The target is a DUF4440 domain-containing protein from Pseudomonas, and its sequence, possibly one domain of the full protein, is: MKLKTGLACAALMLLTACGTFKPKSDDQIVTDRGEQRLQALKQGDYEKAYSFMSPTYRATSSLDRFKATVGRGAAMMQDYKVGEAKCEVDTCTLQVSANYHFLDKGARVPTKPMTVPRTNLERWIKVDGDWWFVKID

The site spans a helical patch around Arg72 and Met76, strands carrying Tyr100, Phe102, Met114, Val116 and Arg118, and a loop running through Arg108, Val109 and Lys112. It is a greasy surface ringed by positive charge.

The binder is an 88-residue minibinder, and it started as: NNDDNENITIQDLKDDLKIFEQDGDEDEFDKLAKKIYDKMYIVSEKLKKNDDPFSEDRKKFDELLEILYKLLSKVGEGDVDFLKMFMQ

This is the structural model for those sequences.
């Protein structure tokens, strides 16, 4: 009795999984990867964050250089929200909103601490079937 | 001096920067940096209420950040790499 019921539930679970796990669209892939990159930055996992950078970036900028340039800004990020991805063939833009703590305690000039919201349009490119973040300077 | 930052325009700060670059001293640096930062603070409070990447307030903040970056770079003060993050 229970074995037959268990087999039916297992088969139904497999059918449900097939029906609910559609192939991800490019929009969803970029949104998911963008979320993972920002989460890695917020956690200070700069090796993981670096792994989302394009192959060209990683060929020309070391992890140590990445930490020195990106890590300081990421340490000021208080929170983030990943927004809409808009994809065309091999390029996507991903809207990202974040709040940054803009205070230089070593500053020569007395300043009030401020939280600066910033919404950026991240650029993502598809290279050899994989999506990569492109840093625009 | 209790000068109102609300009356200071971005063009006023650009003009002040040009004057400072010609003959500014340490006291003039401190005054100008404070004016810029206080204006940025006011604009940042407006940005908290309206997080629109294409708003006029975001454009104002980015212009102020550019002025501050130029001032700090001229005298070798501050952490200009930190400021570059916001100029992206």
């Amino acid at each position: 009795m229970k074995l037959k019921t268990g087999l039916a539930c297992a088969a139904l679970m497999l059918l449900t999984a097939c029906g609910t796990f559609k192939p991800k669209s490019d929009d969803q892939i970029v949104t998911d990867r963008g979320e993972q990159r920002l989460q890695a930055l917020k956690q200070g996992d700069y090796e993981k964050a670096y792994s989302f950078m394009s192959p060209t970036y990683r060929a020309t900028s070391s992890l140590d250089r990445f930490k020195a340039t990106v890590g300081r800004g990421a340490a000021m990020m208080q929170d983030y929200k990943v927004g809409e991805a808009k994809c065309e063939v091999d390029t996507c833009t991903l809207q990202v909103s974040a709040n940054y703590h803009f205070l230089d305690k070593g500053a020569r000039v007395p300043t009030k601490p401020m939280t600066v919201p910033r919404t950026n349009l991240e650029r993502w490119i598809k290279v050899d079937g994989d999506w990569w973040f492109v840093k625009i300077d | 001096n209790n000068d109102d930052n609300e009356n200071i325009t971005i063009q006023d700060l650009k003009d002040d920067l040009k004057i400072f670059e010609q003959d500014g001293d340490e006291d003039e640096f401190d005054k100008l940096a404070k004016k810029i930062y206080d204006k940025m603070y006011i604009v940042s409070e407006k940005l908290k209420k309206n997080d629109d990447p294409f708003s006029e307030d975001r454009k104002k903040f980015d212009e102020l950040l550019e002025i501050l970056y130029k001032l700090l770079s001229k005298v070798g003060e501050g952490d200009v790499d930190f400021l570059k993050m916001f100029m992206q």

In the starting model, the binder's third helix crossed the Phe102 and Met114 region, its fourth helix sat near Val116 and Arg118, and its C-terminal tail lay across Tyr100 and Phe102. Every structure and every outcome described here was computed, not measured. Each design was compared with the parent, meaning the best design so far.

## S44A and D79E

The first design made two substitutions. Ser44, on the binder's helix 3, only grazed target residues Met114 to Pro117. Asp79, in the C-terminal loop, made a salt bridge with the target's Arg72. The pair is predicted to be beneficial, and it became the new parent. Ala44 kept the same light contacts, while Glu79 lost its steady hold on Arg72. The contacts don't explain the gain, though a small nonpolar residue plausibly suits the greasy surface beside Met114.

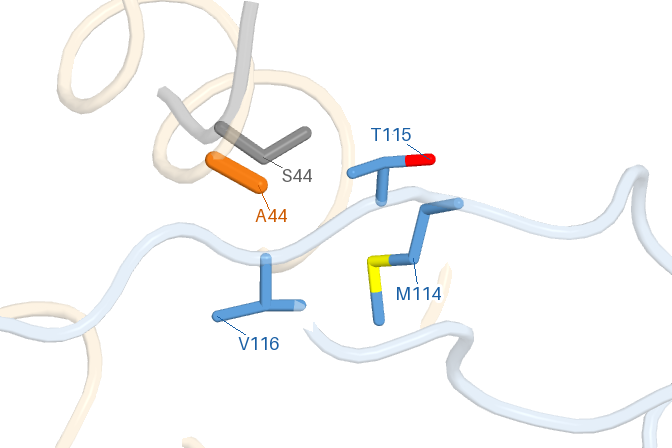
S44A on the binder, with the old side chain in gray, the new one in orange and the target's Met114, Thr115 and Val116 in blue. Here and below, any dashes link polar atoms that lie close in one sampled model; a bond that most other predictions lack is treated as absent in the text.

## K48R, D51H and P53K

This design changed the end of helix 3 and the loop after it. In the parent, Lys48 lay against the target's Thr115 and Pro117, Asp51 hydrogen-bonded through its side chain to Thr119 and to the backbone of Arg118 and Thr119, and Pro53 rested on Thr119. The trio is predicted to be strongly deleterious, so the parent stayed. The model gave no trustworthy placement for the new side chains. One plausible factor is charge: the swap removed an acid and added a base close to Arg118.

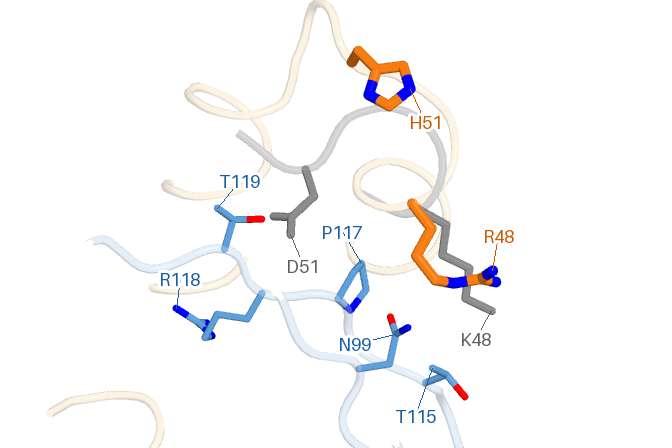
D51H and K48R laid onto the parent's pose, near target residues Asn99, Thr115, Pro117, Arg118 and Thr119.

## K48R, D62Q and M85L

K48R returned with two new partners. Asp62, on helix 4, formed a salt bridge with the target's Arg118, and Met85, in the tail, packed against Gly73 and Tyr100. The modelled interaction gets much weaker, and the parent was kept. Leu85 held the same packing and Arg48 still touched Pro117, but Gln62 had no steady contact. Losing the charge pair with Arg118 is a likely contributor, since neutral Gln cannot replace it.

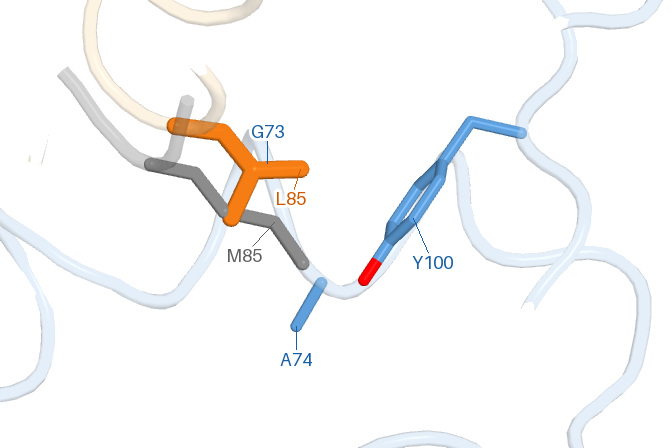
M85L beside the target's Gly73, Ala74 and Tyr100.

## M40L and K84I

Met40, in the middle of helix 3, packed on the target's Phe102 and Met114. Lys84, in the tail, touched nothing steadily. Together, M40L and K84I are predicted to be strongly deleterious, and neither was carried forward. Leu40 still reached Met114 but lost Phe102, and Ile84 made no contact. The shorter Leu probably fills the space by Phe102 less well, although the exposed Ile could also have mattered.

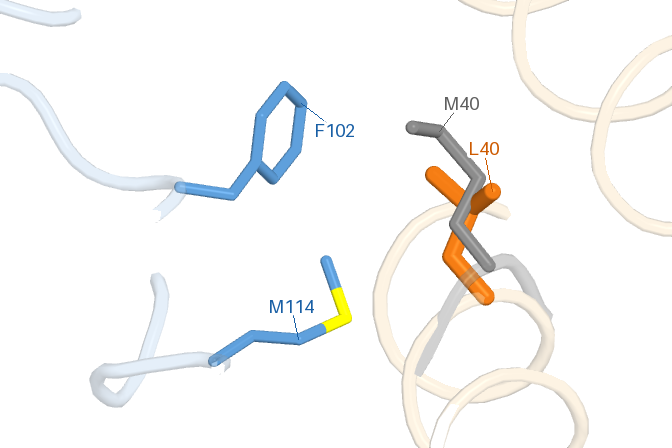
M40L facing the target's Phe102 and Met114.

## D30S and D81L

Asp30, on helix 3, held the target's Arg108 in a salt bridge, while Asp81, in the tail loop, grazed Ala68 and Thr69. With D30S and D81L in place, the modelled interaction gets weaker, and the parent remained. Ser30 only brushed Arg108, and Leu81 packed on Thr69. Binder Glu77 picked up a salt bridge with Arg108, apparently without making up the difference. The loss of negative charge near Arg108 and Arg72 is the simplest explanation.

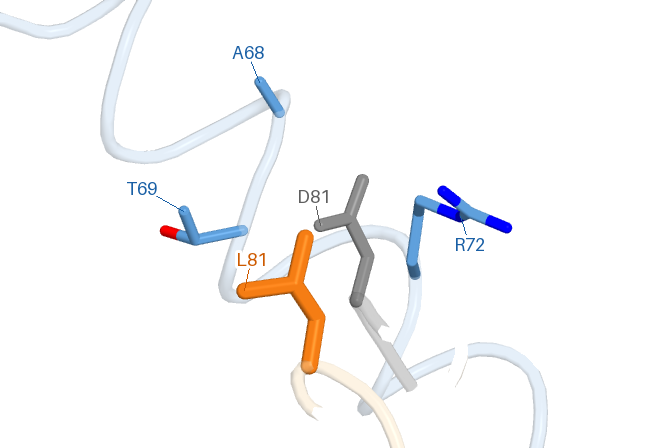
D81L near the target's Ala68, Thr69 and Arg72.

## Y41L and D51F

Tyr41, on helix 3, packed on the target's Lys112 and Met114; Asp51 held its hydrogen bonds around Arg118 and Thr119. Y41L and D51F replaced both with purely nonpolar side chains. The result is predicted to be strongly deleterious, leaving the parent unchanged. No reliable pose emerged for either new residue. Phe51 cannot make the side-chain hydrogen bonds that Asp51 made, which may be part of the problem.

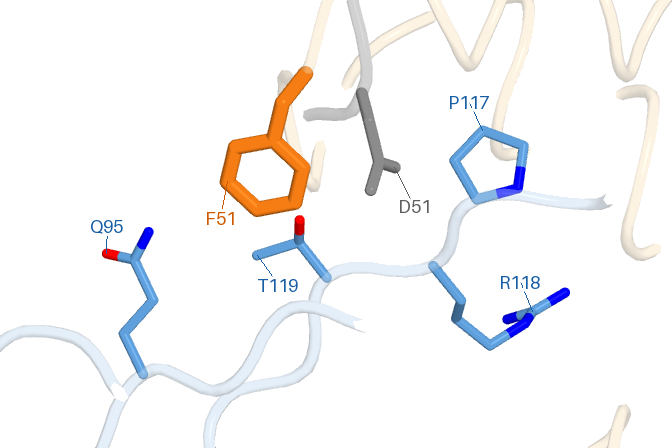
D51F laid onto the parent's pose, near target residues Gln95, Pro117, Arg118 and Thr119.

## M40Q and F86Y

Met40 was changed again, this time to Gln, along with Phe86, a tail residue packed among the target's Met76, Tyr100, Phe102 and Arg118. The modelled interaction gets much weaker, and both substitutions were dropped. Gln40 kept only Met114, and Tyr86 kept only Arg118. Both edits put polar groups where the target is largely nonpolar, a likely cost, but the design can't say which one hurt more.

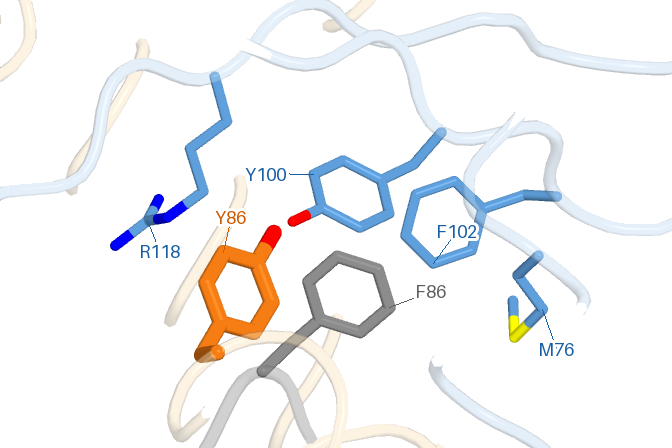
F86Y among the target's Met76, Tyr100, Phe102 and Arg118.

## F29I, K34M and Q88W

Phe29, on helix 3, grazed the target's Arg108. Lys34, on the same helix, had no steady contact, and Gln88, the last residue, hydrogen-bonded to Lys135. This triple is predicted to be deleterious, so the parent held. Met34 gained packing on Val109, but Ile29 touched nothing, and Trp88 merely skimmed Arg37, Tyr100, Asn120 and Lys135. The lost hydrogen bond at the tail may have cost more than the large ring returned.

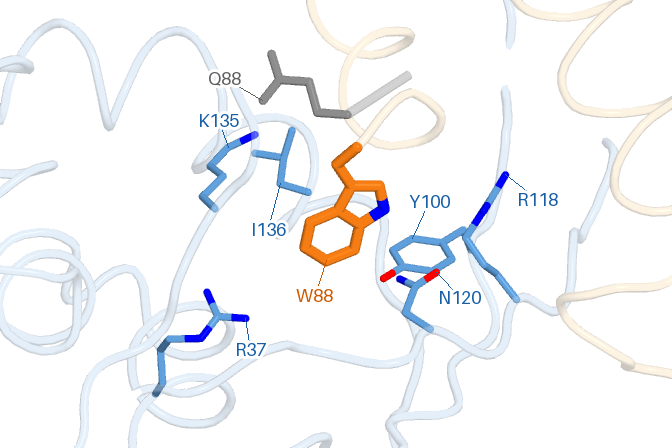
Q88W near the target's Arg37, Tyr100, Arg118, Asn120, Lys135 and Ile136.

## Y41H, L47F and R58Y

Here Tyr41 became His, Leu47, which packed on the target's Pro117 from helix 3, became Phe, and Arg58 became Tyr. Arg58, on helix 4, lay against Arg118 despite the like charge, and its side chain hydrogen-bonded to Asn120 and the backbone of Thr119. The combination is predicted to be strongly deleterious, and the parent was retained. With no dependable pose, the contacts can't show which substitution was at fault; the bulkier Phe47 may simply have been hard to fit.

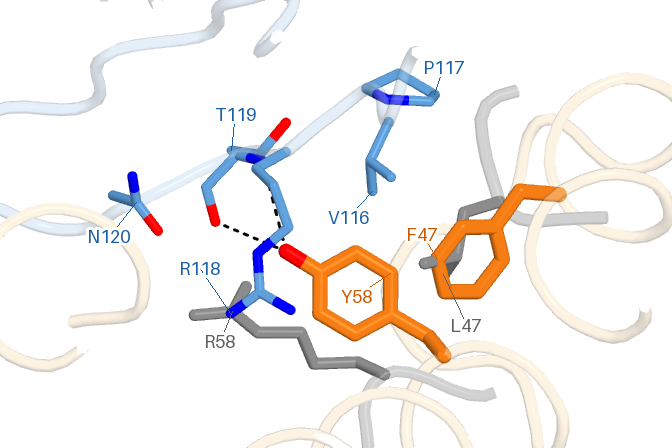
R58Y and L47F near the target's Val116, Pro117, Arg118, Thr119 and Asn120.

## Y41R and P53L

Tyr41 was changed once more, now to Arg, and Pro53, resting on the target's Thr119, became Leu. The pair is predicted to be neutral, and the parent was not replaced. Arg41 still packed on Lys112 and Met114 and added a side-chain hydrogen bond to the backbone of Lys112, while Leu53 reached Leu121 as well as Thr119. The new contacts may have been offset by placing Arg's positive charge beside Lys112.

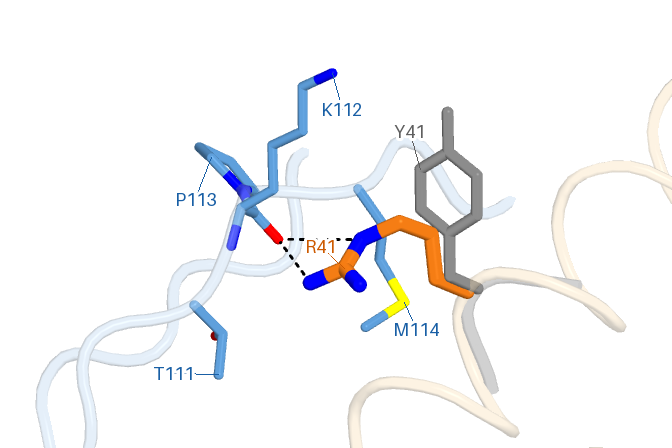
Y41R near the target's Thr111, Lys112, Pro113 and Met114.

## K34L, D51H and K84E

Two of these positions, Lys34 and Lys84, had no steady contact in the parent. The third, Asp51, carried the hydrogen bonds to the Arg118 and Thr119 stretch. The modelled interaction gets much weaker with all three substitutions, and none was kept. Leu34 packed on Val109 and Glu84 still touched nothing, but His51 lost every steady contact. That loss of polar contacts at residue 51 is the likeliest reason.

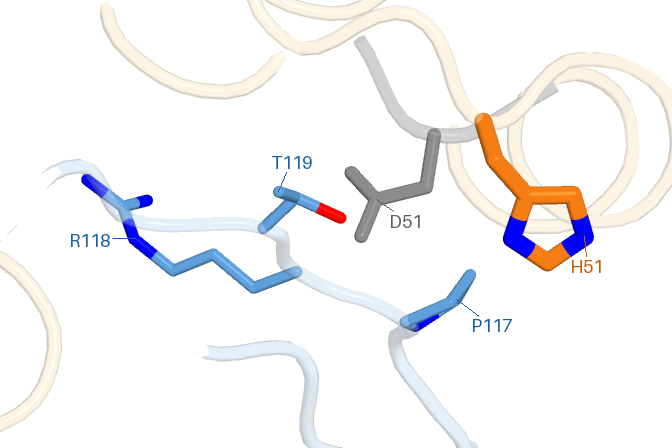
D51H near the target's Pro117, Arg118 and Thr119.

## M40F and D51M

Met40, against the target's Phe102 and Met114, became Phe, and Asp51 became Met. Both new side chains are large and nonpolar. The design is predicted to be deleterious, and the parent stood. The whole binder shifted in the model: Phe40 only grazed Met114, and Met51 packed on Pro117 and Arg118 without any hydrogen bond. A rigid ring may not fit where flexible Met did, though Met51's missing polar contacts could matter equally.

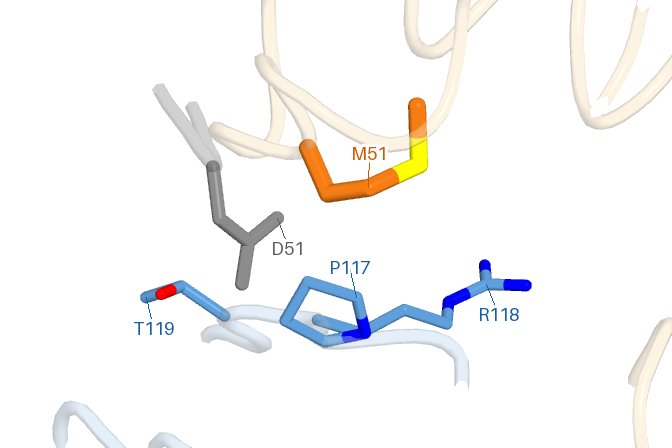
D51M near the target's Pro117, Arg118 and Thr119.

## K48M and Q88E

Lys48 packed on the target's Thr115 and Pro117, and Gln88 hydrogen-bonded to Lys135. After K48M and Q88E, the modelled interaction gets weaker, and the parent went forward unchanged. Met48 kept both of its neighbors, so the contacts there don't explain the drop. Glu88 only brushed Ile136; the lost hydrogen bond to Lys135 may account for some of it.

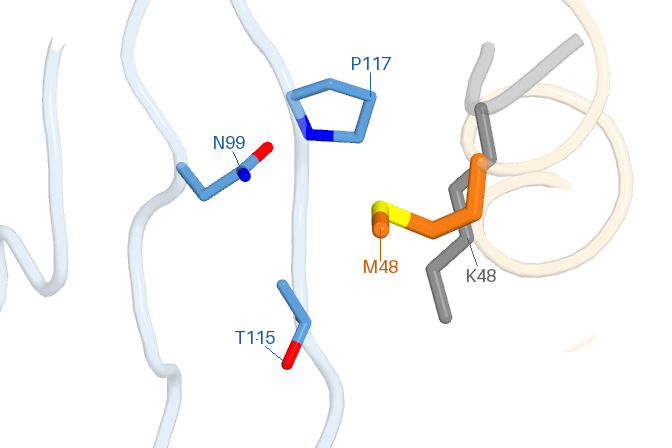
K48M near the target's Asn99, Thr115 and Pro117.

## Y37W, P53S and Q88W

Tyr37, on helix 3, packed on the target's Thr111 and Met114, and its side chain hydrogen-bonded to the backbone of Phe102 and Lys112. It became Trp, while Pro53 became Ser and Gln88 became Trp. This set is predicted to be deleterious, and the parent stayed in place. Trp37 packed more widely, touching Phe102 and Asp104 too, but kept only the hydrogen bond to Lys112. Ser53 barely met Thr119, and Trp88 packed on Val70 and Lys135. Extra aromatic surface perhaps did not repay the lost polar contacts.

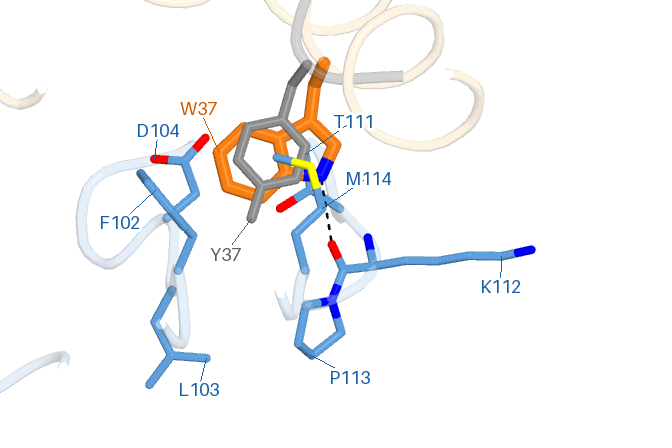
Y37W near the target's Phe102, Leu103, Asp104, Thr111, Lys112, Pro113 and Met114.

## A33Q and D51N

Ala33, on helix 3, had no steady contact, and Asp51 was still hydrogen-bonded around the target's Arg118 and Thr119. A33Q and D51N are predicted to be beneficial together, and both entered the new parent. Gln33 grazed Ala107. Asn51 kept its packing on Pro117 and Arg118, and it hydrogen-bonded to Thr119 through both side chain and backbone. Asn is close to Asp in size and stays polar, which probably let it keep this role; the separate contribution of Gln33 is unknown.

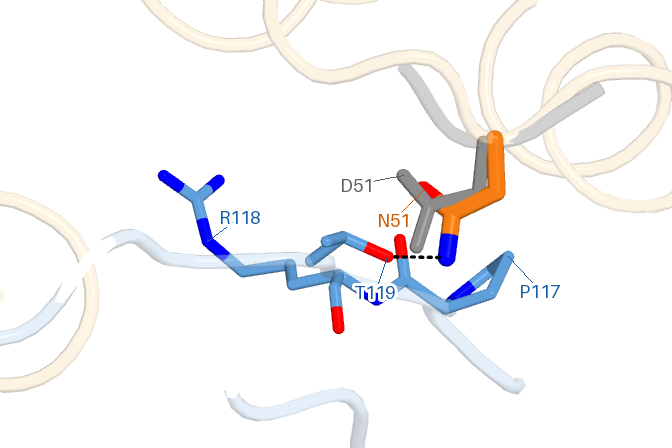
D51N near the target's Pro117, Arg118 and Thr119.

## P53D and F61L

Pro53 packed on the target's Thr119, and Phe61, on helix 4, packed on Val116. P53D and F61L are predicted to be strongly deleterious, so the parent was untouched. Neither new side chain had a believable placement. Leu61 is smaller than Phe and has no ring, so it may have covered the nonpolar surface less fully, but Asp53 can't be ruled out.

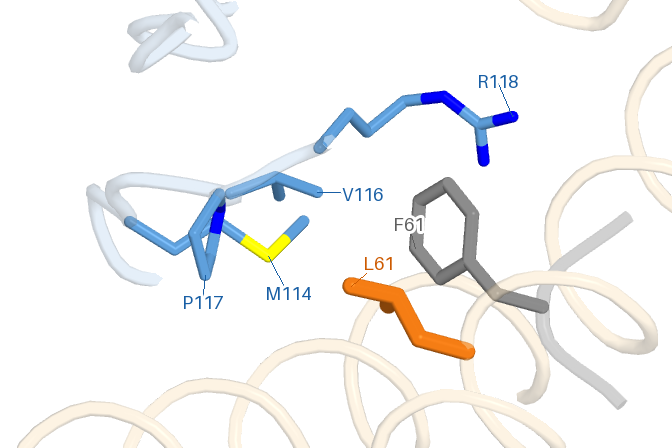
F61L near the target's Met114, Val116, Pro117 and Arg118.

## R58Y, V80S and M87E

R58Y came back with different partners. Arg58 packed on the target's Arg118 and hydrogen-bonded to Asn120 and the Thr119 backbone, whereas Val80 and Met87, both in the tail, had no steady contact. The modelled interaction gets stronger, and all three substitutions joined the new parent. Tyr58 packed on Arg118, hydrogen-bonded to it and kept the bond to the Thr119 backbone. Ser80 touched nothing, and Glu87 grazed Tyr100 and Asn120. Relief of the like charge at Arg118 is a plausible reason, with the other two edits possibly helping.

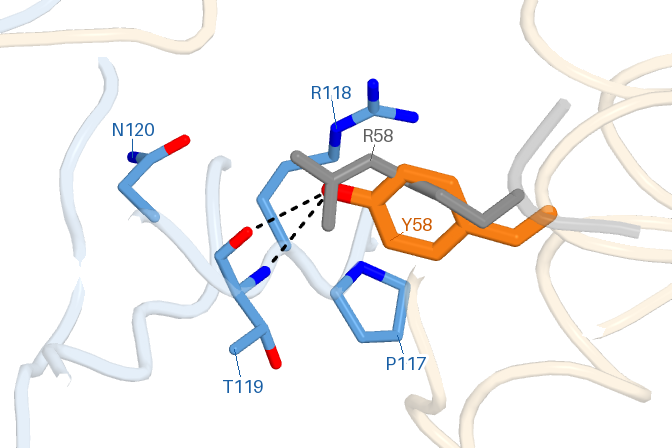
R58Y near the target's Pro117, Arg118, Thr119 and Asn120.

## I42V, Y58V and E77N

Ile42, on helix 3, and Glu77, in the tail loop, had no steady target contact. Tyr58 held Arg118 and the Thr119 backbone. The three substitutions are predicted to be strongly deleterious, and the parent was kept. The binder shifted, and none of the new residues made a steady contact. Val58 also avoids the like charge, but it has neither the ring nor the hydroxyl of Tyr, which probably explains much of the loss.

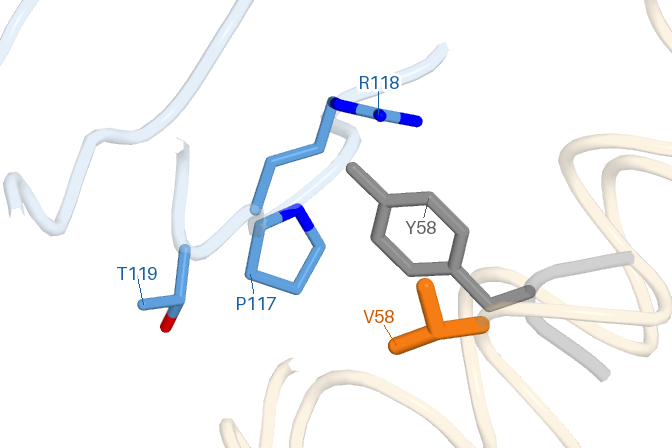
Y58V near the target's Pro117, Arg118 and Thr119.

## The final design

The best design overall was the one that brought in R58Y, V80S and M87E on top of S44A, D79E, A33Q and D51N. Its modelled interaction is much stronger than that of the starting design. Its sequence is: NNDDNENITIQDLKDDLKIFEQDGDEDEFDKLQKKIYDKMYIVAEKLKKNNDPFSEDYKKFDELLEILYKLLSKVGEGESDFLKMFEQ

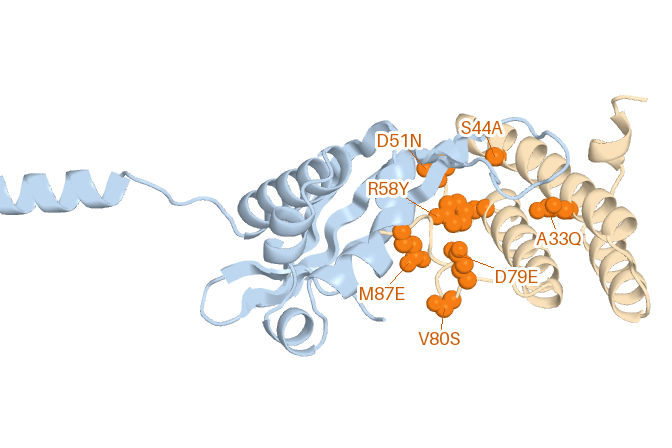
The whole final complex, with the target in pale blue, the binder in pale orange and the side chains that differ from the start as orange spheres.

## What this target wants from a binder

The predictions favor a nonpolar center with polar and acidic contacts around it. At the center, Met40 faces Met114, Phe61 covers Met114 and Val116, and Phe86 sits among Met76, Tyr100, Phe102 and Val116. Leu, Gln and Phe at position 40 all came with losses, as did Tyr at 86 and Leu at 61, though always alongside other edits. Tyr37 seems to suit its place by combining a ring with hydrogen bonds to the target's backbone.

Around that center, the target's arginines call for acids. In the final model, Asp30 and Glu26 pair with Arg108, Asp62 with Arg118, and Glu79 and Asp81 with Arg72. Designs that removed Asp30 or Asp62 were predicted to be weaker.

Position 51 wants a small side chain that can hydrogen-bond near Thr119: Asp and Asn served, while His, Phe and Met appeared only in weaker designs. Position 58 favors Tyr against Arg118, but the gain depended on its companions, since the same substitution failed alongside Y41H and L47F.

Some positions remain open. Position 41 tolerated Arg in a neutral design, and 53 tolerated Leu in the same one. Lys48 and Gln88 are best left alone on present evidence, as every design that changed either was predicted to be weaker, even where the packing survived. What the predictions advise against is trading a hydrogen bond or a charge pair for bulk: more contact surface alone did not reliably help.